Reading a charged and greasy surface: a nanobody against a DnaA N-terminal domain protein

Some protein surfaces ask for two kinds of chemistry at once. The target here is a bacterial DnaA N-terminal domain-containing protein, and the site lies where helices meet a strand. The helices offer positive charge from R59, R62 and K63, along with H66. Nearby, L37, I41, P42, I76 and I78 form a greasy patch, and K79 adds another positive charge at the end of the strand. A binder has to satisfy the charges without wasting the grease.

The target chain reads: MPNKTKTASGGKEGALWELQRVLSTEFSKYVLAHPELDVQIPDGAQIVFHMEDNPEFNRWARKVAHSQMAKNQPMIVIKVAGLSPVPPSRLINPQVDLSPAT

The binder is a nanobody, a single antibody domain that makes contact mostly through three loops, CDR1 to CDR3. The starting design reads: QVQLAETGGGLVQPGGARTLSCAASESVRSMEAIGWYRQAPGKPRELVAEISSGGDLEYGDSLKGRFTISRDNAANTVNLQMNNLAPEDTALYYCNALVKLEFFSMDYWGQGTQVTVSS

The predicted pose of the binder on its target:
Amino acid sequence: MPNKTKTASGGKEGALWELQRVLSTEFSKYVLAHPELDVQIPDGAQIVFHMEDNPEFNRWARKVAHSQMAKNQPMIVIKVAGLSPVPPSRLINPQVDLSPAT
Amino acid sequence: QVQLAETGGGLVQPGGARTLSCAASESVRSMEAIGWYRQAPGKPRELVAEISSGGDLEYGDSLKGRFTISRDNAANTVNLQMNNLAPEDTALYYCNALVKLEFFSMDYWGQGTQVTVSS
């Protein structure tokens, strides 16, 4: 059995940061598919997400952004209704070798 | 581009009151959110009070009851009434507006007005 590092006590803030990471990744994918949007985002903008049914995340995200922003840095807010389910893996018949490399 | 101008700052005695006003270059009624933030020296900027487009109010932690935000559509201002002021309320108070654009919303800040409560 491999030794797993025990997770530090999980907190609401840890979950909020994880959601922020997921939203940032999904927005990057969205922008790659919509280059017309990329040209309209101000250079150096702080990106803040707003999820329709998650007021705790929304308050936290704006608070963190405002506490970390430079005085004259623009901030934009991206409103999302939610997240689609994660699609299944695109790997076809993967061959996984679990032997230690030497 | 939205411009915001704060007035009403200054020196006040403990227990005193003060009203801050934020004048906007665009209609305050059309903004997704408009309100007040503050920053004391060495502290992060924090929410004081905000009005959303639906009329919902939000106040920073432990400020409810002492601070009241209101919108004056005729004057096109957003006002912050501050009561029972204490030295910990000393800060630079900023007006902030969140404005919906075609593809996203963007915030705008005023220059800030200093409120100093004597110790």

Residues are counted straight along each chain, not by an antibody numbering scheme. Everything below is computed, not measured: the complexes are modelled, and each change is judged by how favorable its modelled interface looks. Each step alters the working design, which is replaced only when a change is predicted to do better.

What happens if an acid near the end of CDR3 becomes an aromatic, D107->Y? The substitution is predicted to improve binding, so it enters the working design. D107 pairs with the target's M75 backbone to backbone, and its side chain also hydrogen-bonds to that backbone. Y107 keeps the backbone pairing and lies against H66, M75 and V77. Elsewhere, the binder's E58 gains a salt bridge with R62, while N96 loses its hydrogen bond to R62. The ring probably helps by covering more nonpolar surface than the small acid could.

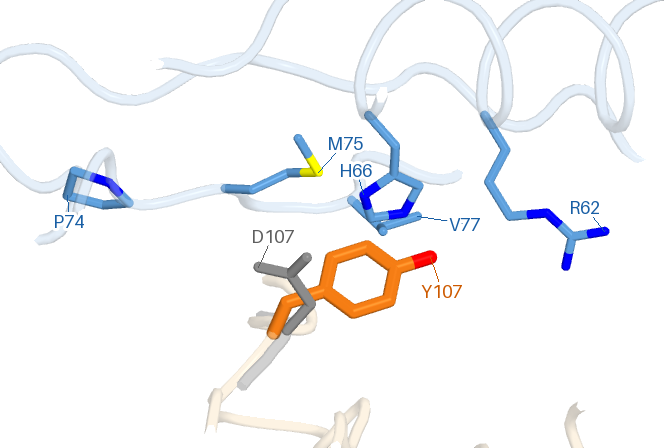
Close-up of D107->Y, with the old side chain gray, the new one orange, and target residues R62, H66, P74, M75 and V77 blue. Each close-up shows one of several predicted models, with close polar atoms joined by dashes; only those that persist from model to model count as bonds in the text.

Would a larger aromatic do the same job, Y107->W? This one is expected to be a much weaker binder, and Y107 stays. W107 keeps the backbone pairing with M75 and still touches H66, but it trades contact with V77 for contact with R62. The binder's E58 loses its salt bridge with that same arginine. The bulkier ring may simply be too large to share the space around R62.

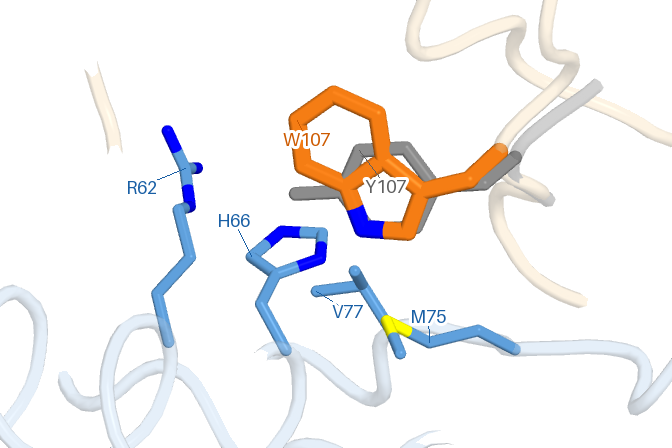
Close-up of Y107->W beside target residues R62, H66, M75 and V77.

Can an aromatic replace the acid in CDR2, E58->W? It is predicted to weaken binding, so E58 is kept. E58 forms salt bridges with both R59 and R62 of the target. W58 still rests on R59 but has no charge to offer either arginine, which is the likely cost.

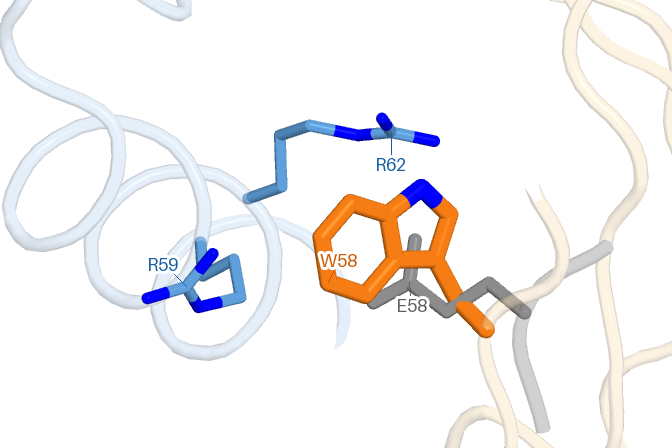
Close-up of E58->W with target residues R59 and R62.

How does a small polar residue in the middle of CDR3 compare with a large ring, S105->F? The phenylalanine is expected to be a weaker binder, and the working design is unchanged. S105 pairs with the target's V77 through backbone hydrogen bonding, and F105 preserves this while adding contact with K79. The extra contact does not pay off in the prediction, perhaps because a greasy ring gives little to a charged lysine.

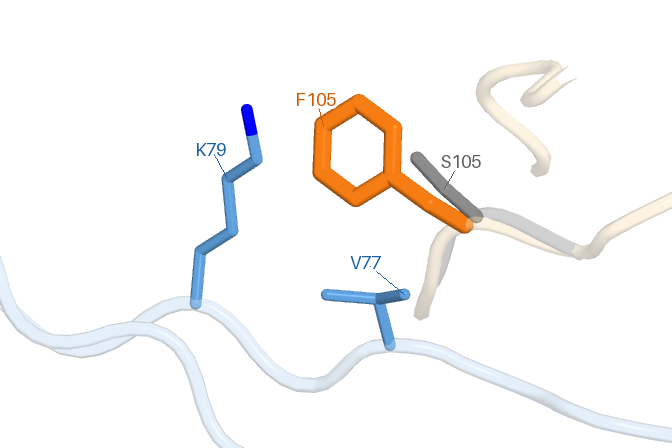
Close-up of S105->F near target residues V77 and K79.

What if the acid in CDR1 turns into a tryptophan, E32->W? Binding is predicted to be severely impaired, and E32 remains. E32 makes a salt bridge with K79. W32 only leans against that lysine, the modelled pose shifts, and the binder's F104 loses L37 and I78. Giving up the opposite charge is a plausible cause, though the shift makes it hard to separate from the other losses.

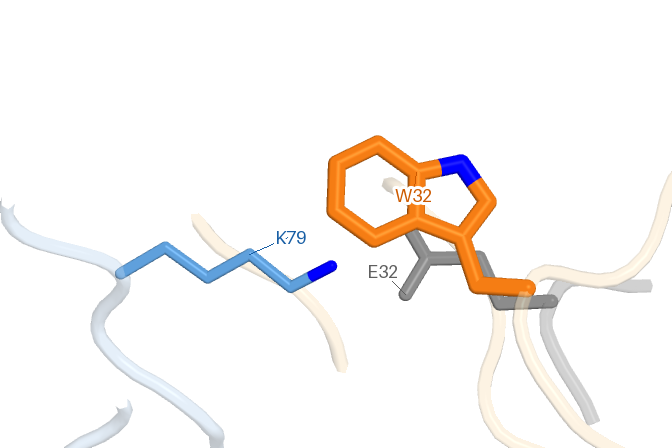
Close-up of E32->W and target residue K79.

Does charge matter at a CDR3 position that touches nothing, K100->E? The substitution is predicted to strengthen binding, and E100 joins the working design. Neither K100 nor E100 has a steady contact with the target, so the contacts do not explain the gain. One possibility is that a negative charge is better suited than a positive one to a surface this rich in basic residues, even at a distance.

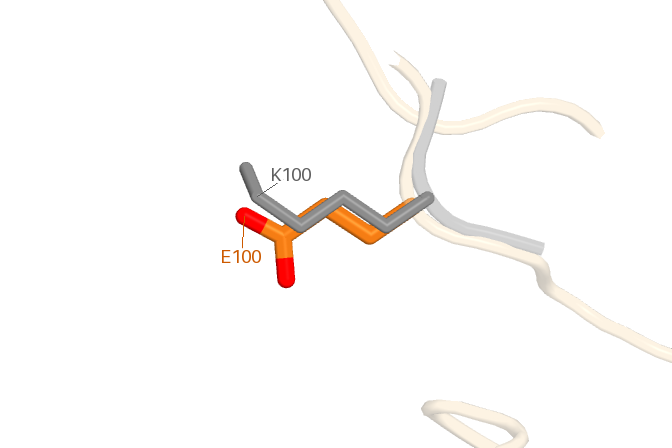
Close-up of K100->E, where no target residue is close enough to be drawn.

Back at the middle of CDR3, how does a branched greasy side chain fare, S105->I? It is expected to be a far weaker binder, so the serine stays. The model no longer settles on a reliable arrangement, which leaves no contacts to interpret. Isoleucine's bulk and lack of polarity may both suit this spot poorly.

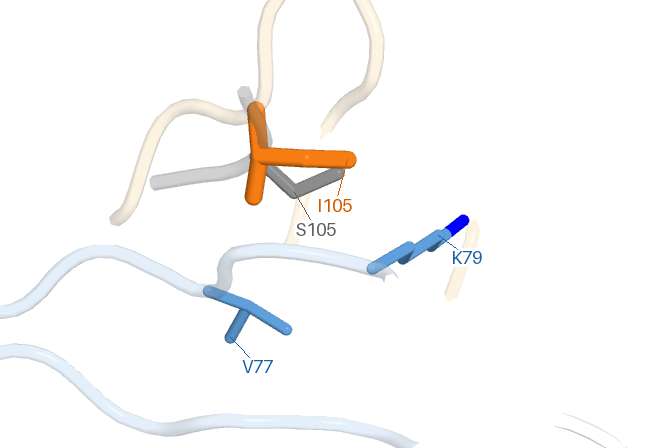
Close-up of S105->I, laid onto the earlier design's pose, with target residues V77 and K79.

What does a positive charge do in CDR2, S53->K? Predicted binding is about the same, and the working design keeps S53. Neither side chain makes steady contact with the target, which fits the flat result.

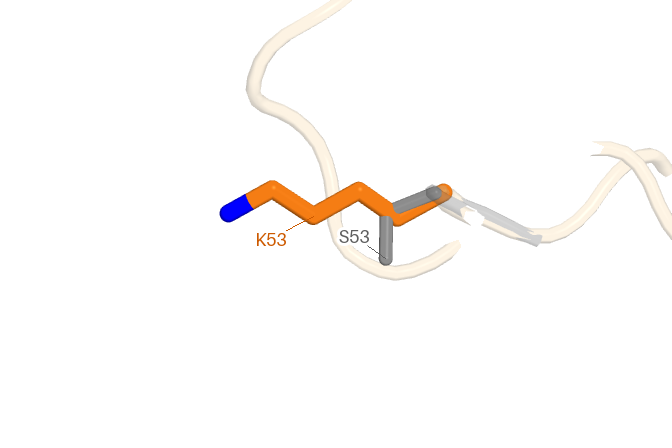
Close-up of S53->K, with no target residue near enough to be drawn.

Can a long charged side chain stand in for an aromatic in CDR3, F103->R? The change is predicted to impair binding, and F103 is retained. F103 lies across the target's L37 and Q40, whereas R103 keeps only L37. An arginine beside a leucine probably gains less than a ring does.

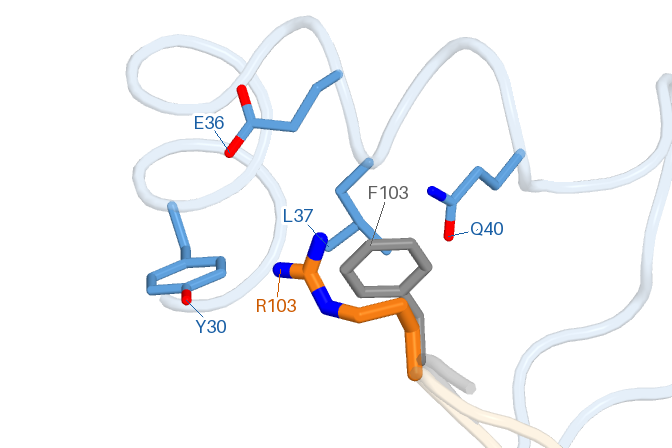
Close-up of F103->R with target residues Y30, E36, L37 and Q40.

The next residue along, F104, touches L37, Q40, I41, P42, I76 and I78, more of the target than any other binder residue. Could it carry a positive charge, F104->R? That is predicted to weaken binding drastically, so the phenylalanine stays. No dependable placement emerges for the variant, and a likely reason is that a charge is costly to bury among so many nonpolar neighbors.

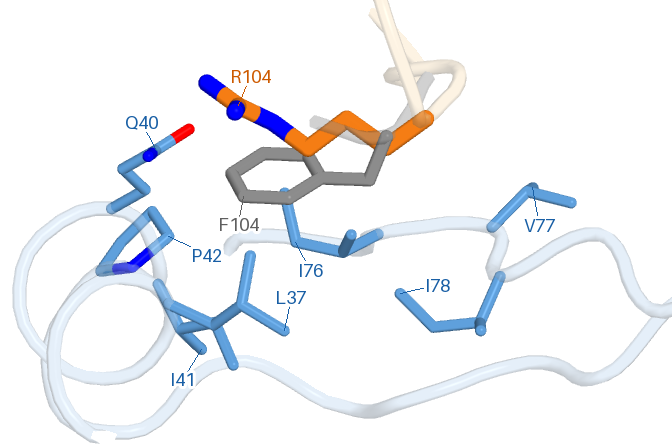
Close-up of F104->R among target residues L37, Q40, I41, P42, I76, V77 and I78.

Does the opposite charge do any better there, F104->E? It too is expected to be a much weaker binder, and nothing is carried forward. Again the modelled complex is unreliable. With either sign of charge failing in the predictions, the trouble seems to be charge itself, or the loss of the ring.

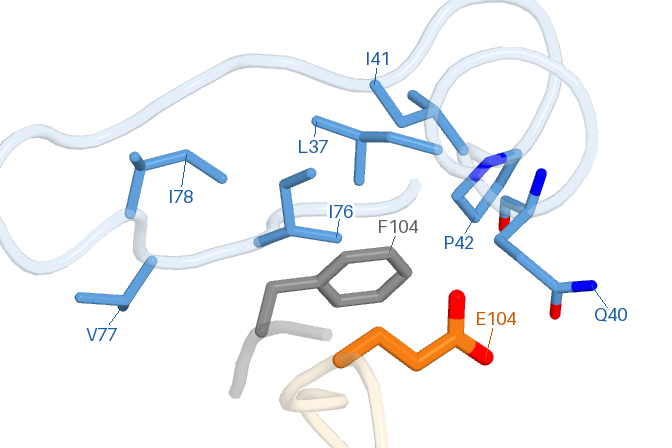
Close-up of F104->E, laid onto the earlier design's pose, with target residues L37, Q40, I41, P42, I76, V77 and I78.

What if the side chain stays greasy but loses its ring, F104->I? Binding is still predicted to be far weaker, and F104 holds its place. I104 reaches I76 and I78 but gives up L37, Q40, I41 and P42, and the binder's M106 lets go of I76. Being nonpolar is apparently not enough; the side chain also needs size.

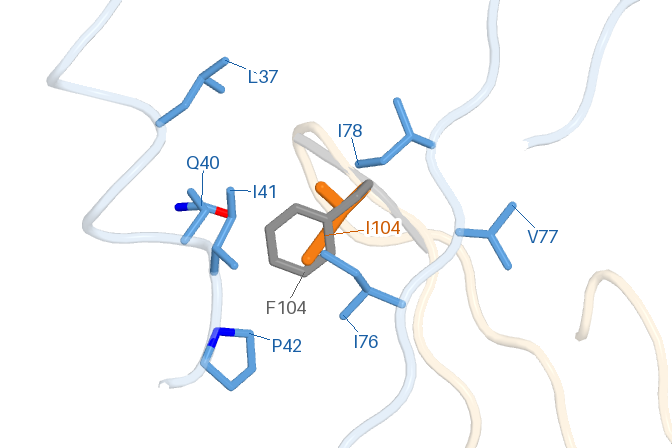
Close-up of F104->I with target residues L37, Q40, I41, P42, I76, V77 and I78.

And a smaller greasy residue, F104->V? This substitution is also expected to be a much weaker binder, leaving the working design as it was. V104 touches I76 and I78, and its backbone hydrogen-bonds to Q40, as does that of the binder's F103. E58 even gains a salt bridge with R59. These additions do not make up for the lost bulk, it seems.

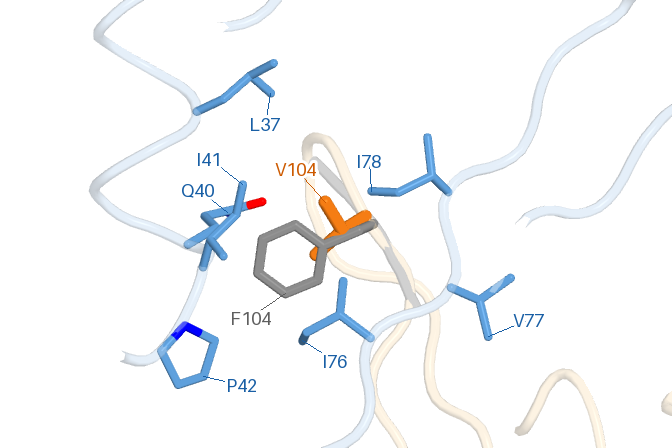
Close-up of F104->V with target residues L37, Q40, I41, P42, I76, V77 and I78.

Could a small side chain with a hydroxyl work instead, F104->T? The prediction is for greatly impaired binding, and the phenylalanine is kept. The model gives no trustworthy pose. Threonine is both smaller and more polar than phenylalanine, and either trait could hurt in a greasy setting.

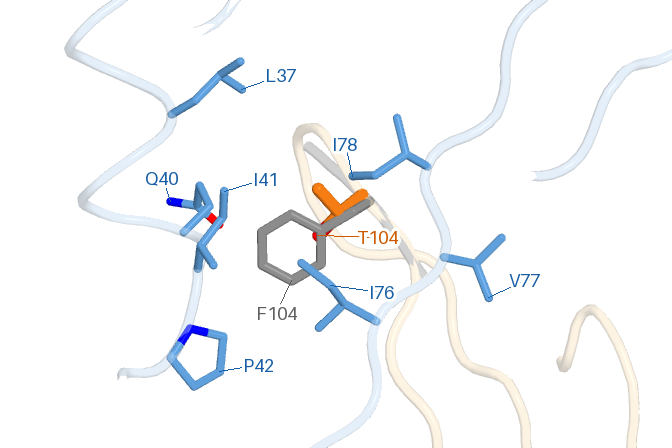
Close-up of F104->T with target residues L37, Q40, I41, P42, I76, V77 and I78.

Returning to position 105, would a ring that carries a hydroxyl be welcome, S105->Y? It is predicted to weaken binding, so S105 remains. Y105 retains the backbone pairing with V77 and adds contact with K79, just as phenylalanine did. The hydroxyl does not rescue the ring, which suggests that bulk is part of the problem.

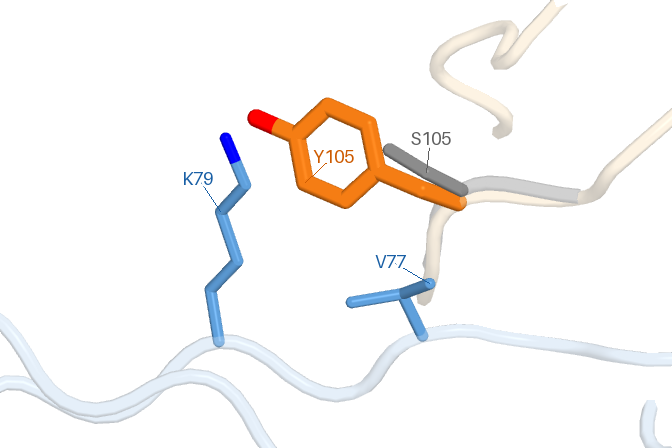
Close-up of S105->Y near target residues V77 and K79.

What about the largest side chain of all at that position, S105->W? This is expected to be a far weaker binder, and the serine is kept once more. W105 touches H50, V77 and K79 while preserving the backbone pairing. However, the binder's E32 loses its salt bridge with K79, and M106 loses P42. The big ring may be crowding out better partners.

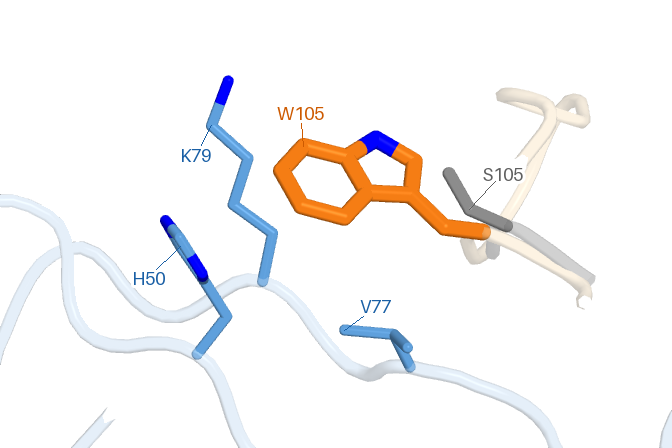
Close-up of S105->W with target residues H50, V77 and K79.

If bulk is unwelcome, is no side chain better, S105->G? The glycine is predicted to impair binding, and S105 stays. The backbone pairing with V77 survives, and the binder's E100 even gains a salt bridge with K79, but M106 loses I76. Glycine's extra flexibility might loosen the loop, though the contacts alone do not settle it.

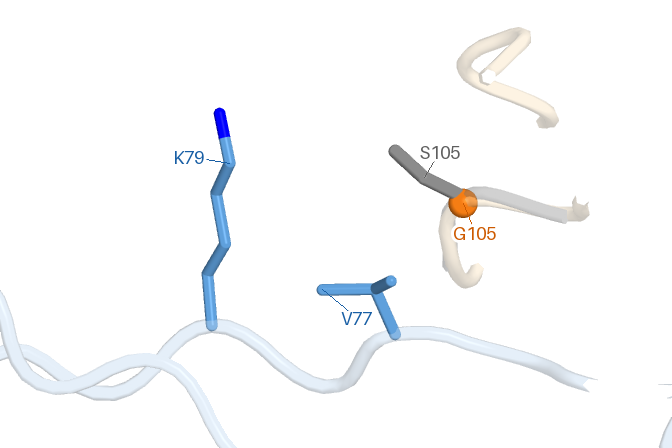
Close-up of S105->G near target residues V77 and K79.

What does trimming a polar side chain at the start of CDR3 do, N96->S? It is predicted to strengthen binding, and S96 enters the working design. Neither residue has a steady contact with the target in this setting. The visible changes are elsewhere: the binder's E58 and D61 each gain a salt bridge with R59. A smaller side chain may let the surroundings adjust, but that link is only a guess.

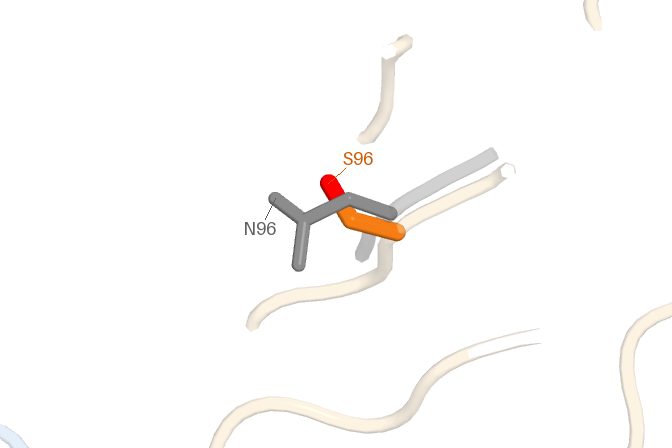
Close-up of N96->S, with no target residue close enough to be drawn.

The best design overall is therefore the starting nanobody with D107->Y/K100->E/N96->S, and it is predicted to bind far more strongly than the start. Its sequence reads: QVQLAETGGGLVQPGGARTLSCAASESVRSMEAIGWYRQAPGKPRELVAEISSGGDLEYGDSLKGRFTISRDNAANTVNLQMNNLAPEDTALYYCSALVELEFFSMYYWGQGTQVTVSS

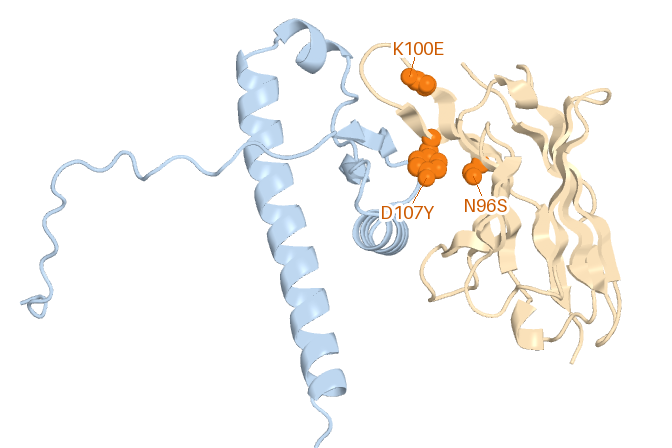
The whole final complex, with the target pale blue, the binder pale orange, and the side chains that differ from the start shown as orange spheres.

What does this target want from a binder? The predictions favor a large aromatic at the heart of the greasy patch. F104 fills that role, and every replacement tried, whether charged, small or merely greasy, is expected to bind far more weakly. F103 beside it also favors its ring over arginine, the only alternative tested. At 107, tyrosine is preferred to both the smaller acid and the larger tryptophan.

Around that core, the predictions favor acids facing the target's basic residues: E32 toward K79, and E58 toward R59 and R62. Tryptophan is a poor substitute at both. E50 and D61 also form salt bridges in the final model, but neither was varied, so their importance is untested. Position 105 favors serine, with its backbone paired to V77; larger side chains and glycine all look worse there.

Two of the gains, at 100 and 96, come from residues without steady contacts of their own, so their reasons remain uncertain. The things to avoid are clearer: charge or lost bulk at 104, oversized rings at 105 and 107, and giving up the acids at 32 and 58.